Redesigning a minibinder for a Thermobifida C40 family peptidase

The target is a C40 family peptidase from Thermobifida, or possibly one domain of it: MFCSEGFGRSQRDNTPRLIGRAATTFSALALAATVSVATATPVTGAAHRADPGAESAQEEQHVRGNRNGDRGSSTAEEALRHAESRIGAPYRWGAAGPNAFDCSGLVQWSYRQAGVTLKRTTRGQVTQGQPVSRSDLRPGDLVFFYSGPSHVGIYVGGDKMIHSPNSGKRVQIVPMAHHYDRNFHSARRVA

The starting binder is: DYDYYYSLKEYRAEIIQELKEGGKRAALDYLREMEEAFQRMPPEDRPGFRRFRADMLRKIRPYL

The predicted pose of the binder on its target:
Amino acid sequence: MFCSEGFGRSQRDNTPRLIGRAATTFSALALAATVSVATATPVTGAAHRADPGAESAQEEQHVRGNRNGDRGSSTAEEALRHAESRIGAPYRWGAAGPNAFDCSGLVQWSYRQAGVTLKRTTRGQVTQGQPVSRSDLRPGDLVFFYSGPSHVGIYVGGDKMIHSPNSGKRVQIVPMAHHYDRNFHSARRVA
Amino acid sequence: DYDYYYSLKEYRAEIIQELKEGGKRAALDYLREMEEAFQRMPPEDRPGFRRFRADMLRKIRPYL
């Protein structure tokens, strides 16, 4: 299973000064100032969801919490619903849906269903949207891993992501704790 | 099948654009990534990947 241990001490490259520098210079600076902030928004969307029927009854229990931290934009949540509808689809290199996906193909396909155009490659996707720190992730944010980066998923909240992992596996939700957090490269908010 | 073919065309087009922007460095990165992908690829996907790789190597070569 896990074993890159089989062998492969290719992790020596993973301590790369490179990752630190690239992530820092590339993503942090130019975009941090822009959007993330103010928006706070919103909640006007919440008003829309506060359809008097179902949601308002339960809202009291959830209001105090991390409302902003636990929700993505309505577009991001739509993309996540599409990604979740593909749980169980097989990984296939080069595929971008609807029946099989590689990592960046799942991301691209999911957001296209929600009206957002993303690039096809992981290296292209890491340049889109606004940079987001690990601590500021919201559902729908793209999370990137390894040198390059060479892998991408969609944050679903609760320190979990949905991704198409690799050959022999299927679209699935996994915790980010431990392995993925040790290999975290950067994150982007595209909606 | 049509969707897969279209996805591969898009993938190739983006790599070509990234080569134009990144030159030799992007070319070397993609050579490494293609080798790593091939090594992890199951046997049944390798023939199609070899054809894709051969085509991409022709496009990468001018940047080396």

All structures and effects here are computed, not measured, and come from comparing predicted interfaces.

The first mutant makes two substitutions in the binder, E10R and F52L. Its predicted grip on the target is far looser than before. E10 originally hydrogen bonds to target Q108 and rests against R120, while F52 sits on target W93. The mutant cannot be placed reliably, so its contacts are unknown. Putting a positive charge beside R120 and removing a ring from W93 are both plausible costs.

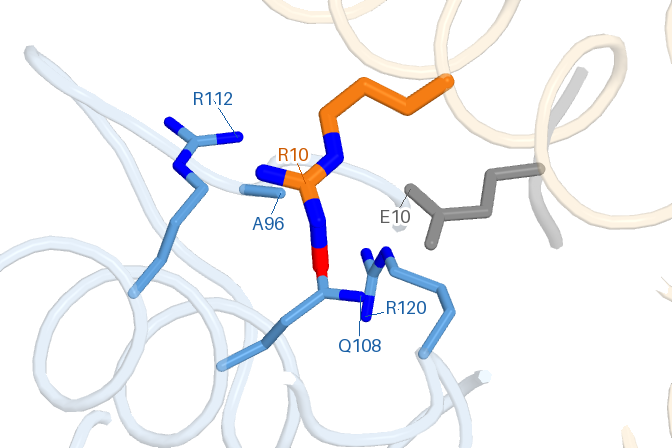
E10R near target Q108, R112 and R120, with the old side chain gray, the new one orange and target residues blue. Throughout, dashed lines are the polar contacts of just the one model drawn; the discussion ignores those that don't recur across predictions.

Relative to the working design, still the starting sequence, Y30D with M41W seems to strongly disfavor the modelled complex. D30 swaps tyrosine's packing on target R123 for a salt bridge, and W41 keeps methionine's contact with target W93 while adding G8. That sounds reasonable, but the binder shifts, parting its Y11 from target G94 and its P42 from target S167. The bulkier tryptophan may not fit the original arrangement.

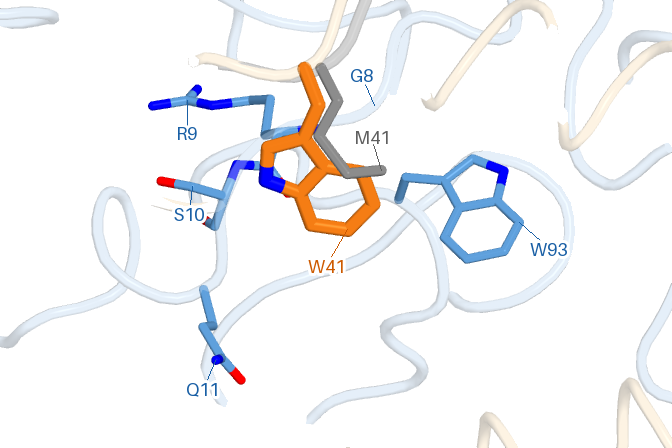
M41W near target G8 and W93, with the old binder laid onto the new pose.

E14L with Y30K is predicted to be very unfavorable for binding. No dependable pose emerges, but the old contacts suggest why. E14 lies against target K119 and R120 and hydrogen bonds to the backbone of R120 and T121, and to the T121 side chain. Leucine's side chain can make none of those bonds, and K30 would bring a positive charge to target R123.

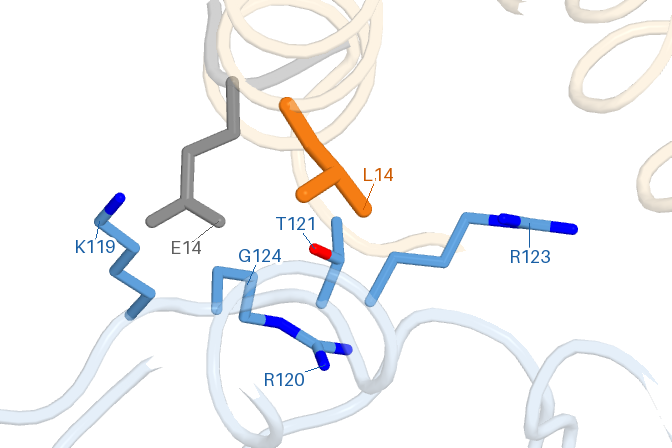
E14L near target K119, R120 and T121, with the mutant laid onto the earlier pose.

With Y4L and F49Q, the computed binding verdict is much worse. Y4 lies across target R92, G94 and A95 and hydrogen bonds to the W93 backbone, whereas L4 keeps only A95. Q49 gives up phenylalanine's contact with W93, and as the binder moves, its M41 leaves W93 too. Losing two aromatic rings probably undermines the hold on this loop.

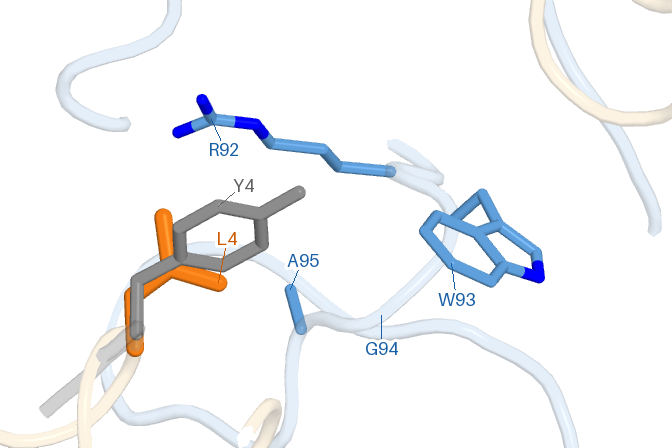
Y4L beside target R92, W93, G94 and A95.

For predicted binding, E18D with F49Y is about neutral, and the working design stays as it is. The shorter D18 loses the hydrogen bond to target T121. Y49 keeps a ring on target W93 and also reaches F2, in a shifted pose. Either both changes are mild or they offset each other.

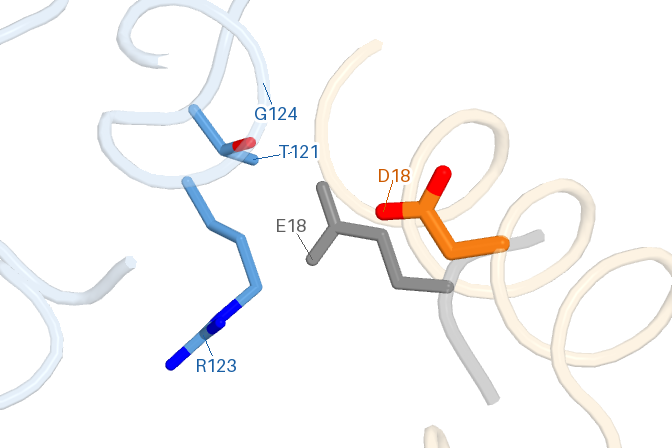
E18D near target T121, R123 and G124.

E14Q with R40E is expected to weaken the complex greatly. Glutamine preserves the size of E14 but removes its charge and turns one hydrogen bond acceptor into a donor. R40, whose charge is reversed, only grazes target S167. The new pose is too uncertain to read, but with both leucine and glutamine appearing in much weaker mutants, the carboxylate at 14 may matter.

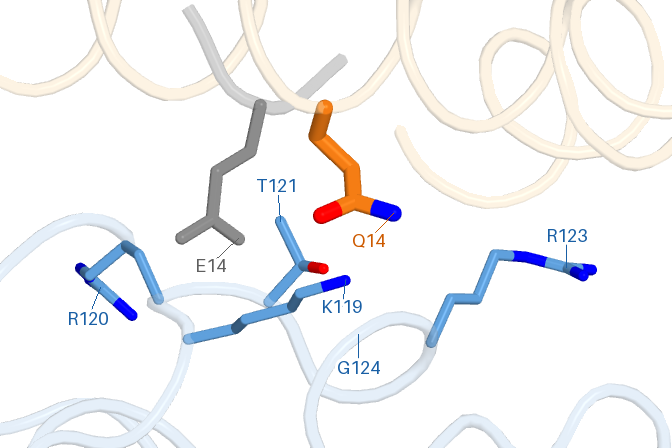
E14Q near target K119, R120 and T121, with the mutant laid onto the earlier pose.

The S7Y, Y30F mutant has a much looser modelled grip. Little S7 hydrogen bonds to target R120 and the G94 backbone, while Y7 merely brushes G97 and P98. The binder shifts, and F30 leaves target R123 for M1, F2 and W93. Tyrosine may be too large for the serine's place, although all three substitutions at 30 also belong to poorer mutants.

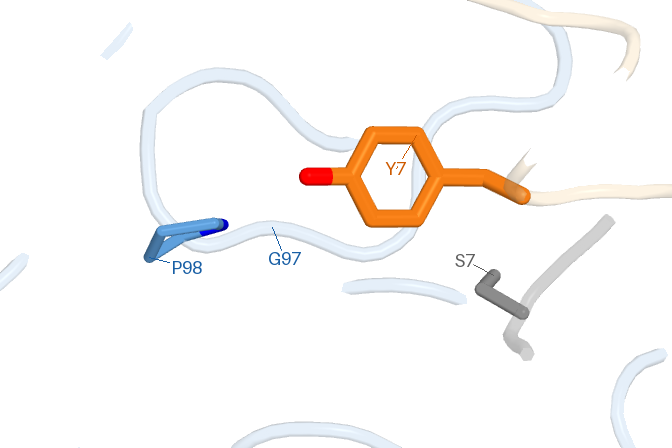
S7Y near target G97 and P98, with the old binder laid onto the new pose.

Y11Q with L19I seems to favor complex formation in the prediction, and this mutant becomes the working design. Y11 packs against target G94, R120 and T121, while Q11 only skims those residues and W93. Position 19 makes no lasting contact before or after. The contacts do not explain the gain, though a slimmer polar side chain might let the first helix settle more comfortably.

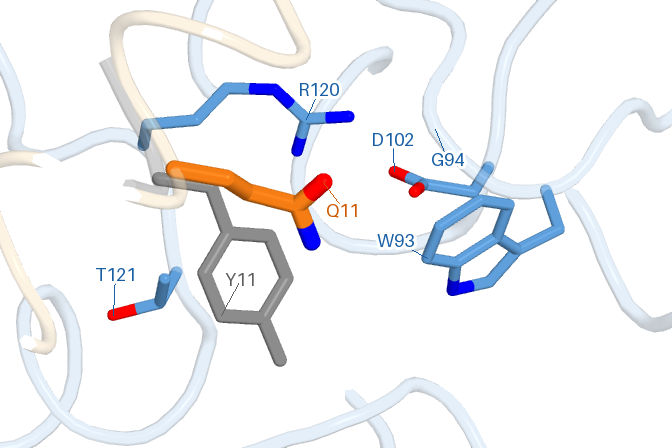
Y11Q among target W93, G94, R120 and T121, with the old binder laid onto the new pose.

L8T with E33I is predicted to be highly unfavorable for binding. T8 loses leucine's packing on target W93 and G94, and isoleucine cannot keep E33's salt bridge with target R123. The binder adopts a different pose, with I33 against target M1 and W93. Two separate anchors have probably gone at once.

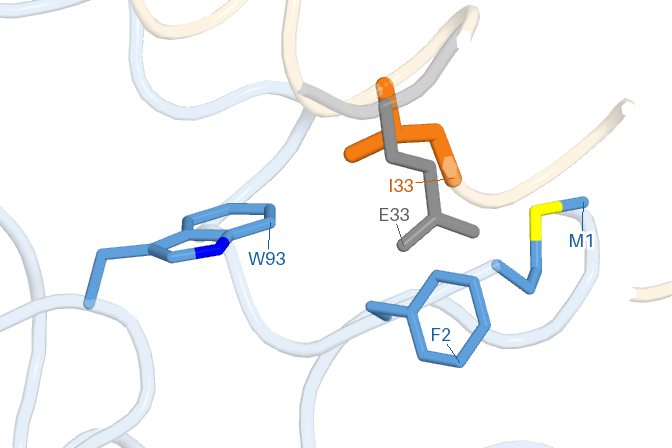
E33I near target M1, F2 and W93, with the old binder laid onto the new pose.

For A37E with E44T, the computed binding verdict is an improvement, and both join the working design. A37 touches only target F2. The longer E37 keeps that contact, lies against W93 and hydrogen bonds to Y91, as the pose shifts. T44 drops a faint contact with target S167. Glutamate's mix of a carbon stem and a polar tip plausibly suits these aromatics, but neither substitution is tested alone.

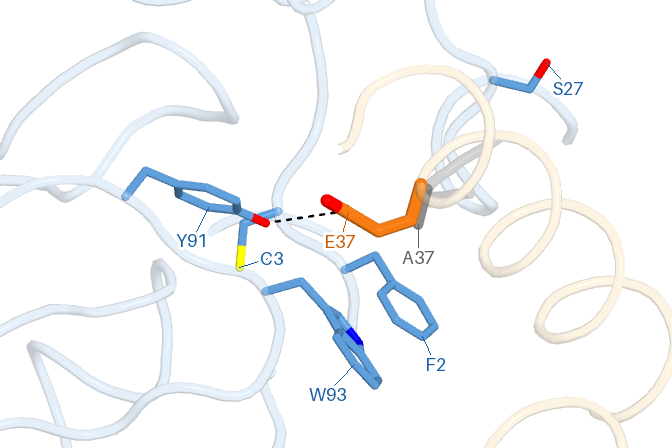
A37E near target F2, Y91 and W93, with the old binder laid onto the new pose.

For predicted binding, R40M with F49L is severely detrimental. In the working design, R40 makes a backbone hydrogen bond with target S167, and F49 sits on target F2 and W93. The mutant has no trustworthy pose. Leucine, like glutamine and unlike tyrosine, removes the ring at 49, which suggests that aromatic character counts there, though the lost arginine could contribute.

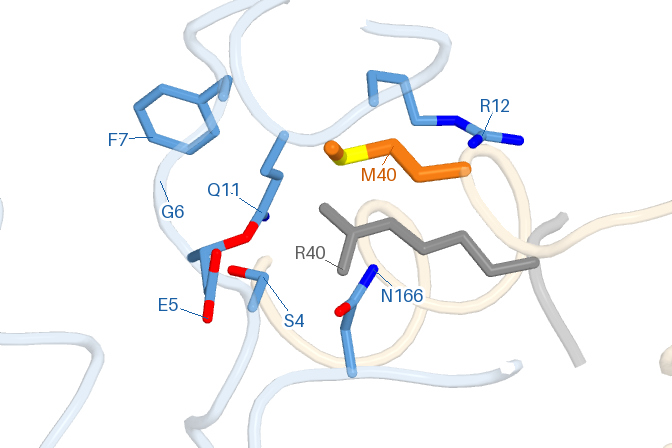
R40M near target S4, E5 and N166.

M34L with G48I is expected to strengthen the complex, and both are carried forward. M34 packs on target F2, whereas L34 just brushes W93. I48 lightly touches target R92, where glycine had no stable contact, and binder F49 comes away from F2. These contacts hardly account for the gain. Replacing a flexible glycine may help steady the third helix.

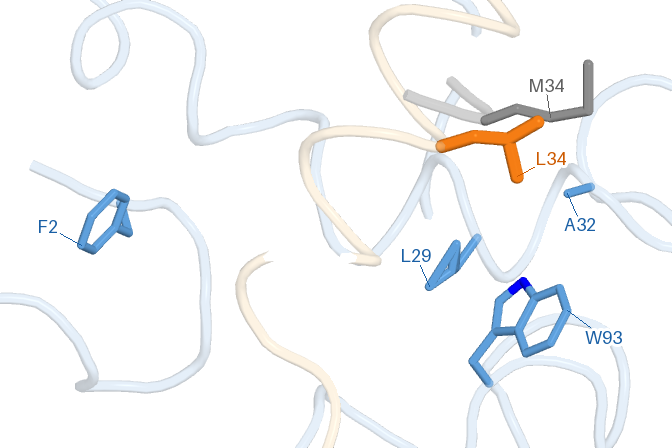
M34L near target F2 and W93.

The Y4W, E36I mutant is predicted to hold the target far more loosely. W4 retains target R92 and the hydrogen bond to the W93 backbone but loses G94 and A95, while I36 gains only glancing contact with target S4 and F7. In the shifted pose, binder Q11 takes over S7's hydrogen bonds and L8 leaves W93. Tyrosine seems to fit position 4 better than either leucine or tryptophan.

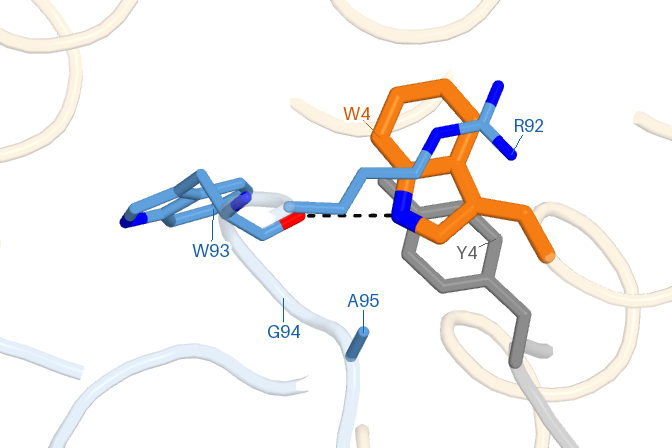
Y4W beside target R92, W93, G94 and A95.

Relative to the working design, Q11F with F52I seems to heavily disfavor the modelled complex. F11 turns light touches into packing on target W93, G94, R120 and T121 and adds F2, while I52 stays on W93. More contact is no help here. A ring at 11 may nudge the binder out of place, or position 52 may need its ring, as F52L also hinted.

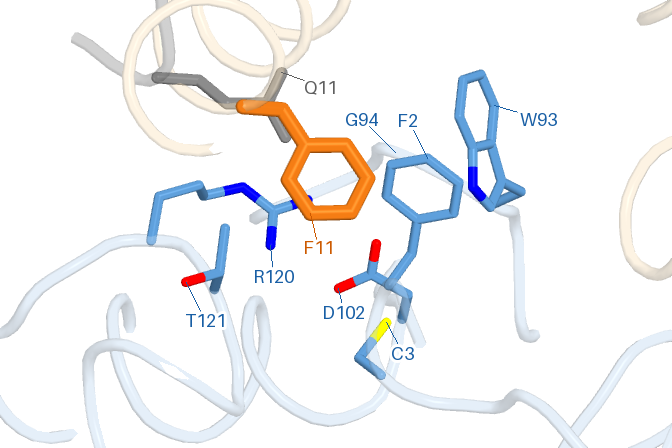
Q11F among target F2, W93, G94, R120 and T121.

P42E with D45L is predicted to be very unfavorable for binding. L45 still leans on target R92 but cannot make aspartate's salt bridge, and E42 loses proline's slight contact with target S167. The pose shifts, and binder S7 and E10 both leave target R120. The missing charge pair and a more flexible binder loop are both possible causes.

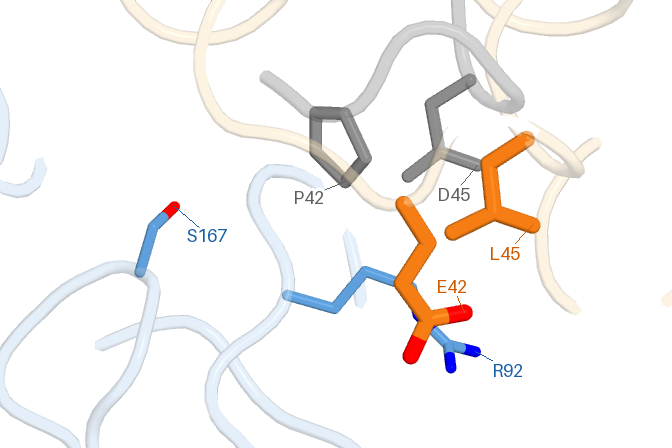
D45L and P42E near target R92 and S167.

The best design overall carries Y11Q, L19I, M34L, A37E, E44T and G48I. It is predicted to bind far better than the start, with a confidently modelled interface. Its sequence is: DYDYYYSLKEQRAEIIQEIKEGGKRAALDYLRELEEEFQRMPPTDRPIFRRFRADMLRKIRPYL

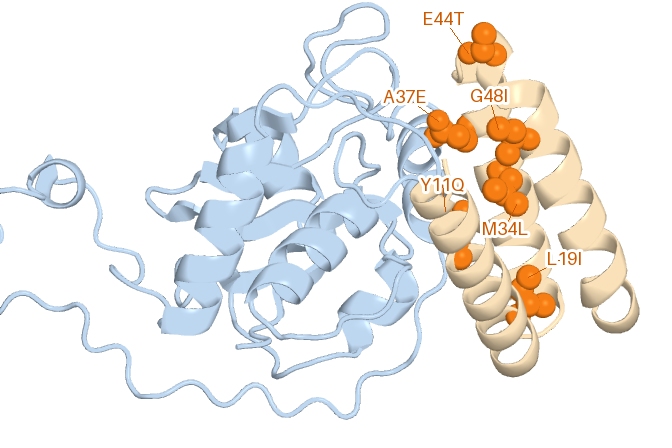
The final complex, with the target pale blue, the binder pale orange and side chains that differ from the start as orange spheres.

Because the substitutions come in pairs, the lessons about single positions are inferences. The predictions favor a binder that surrounds target W93 with the hydrophobic L8, M41, F49 and F52, preferably keeping rings at 49 and 52. Along that same target loop, they favor tyrosine at binder position 4 and a small hydrogen bonding serine at 7, with a slim glutamine nearby at 11.

They also favor acidic binder residues facing the target's basic and polar groups: E10 and E14 at the R120 and T121 loop, E33 at R123, D45 at R92 and E37 at Y91. Binder Y30 on target R123 and R40 near target S4 and S167 look worth keeping, while E18's bond to target T121 appears more negotiable. The predictions argue against removing those acidic anchors, placing positive charges beside the target's arginines, or adding bulk at binder positions 4, 7, 11 and 41.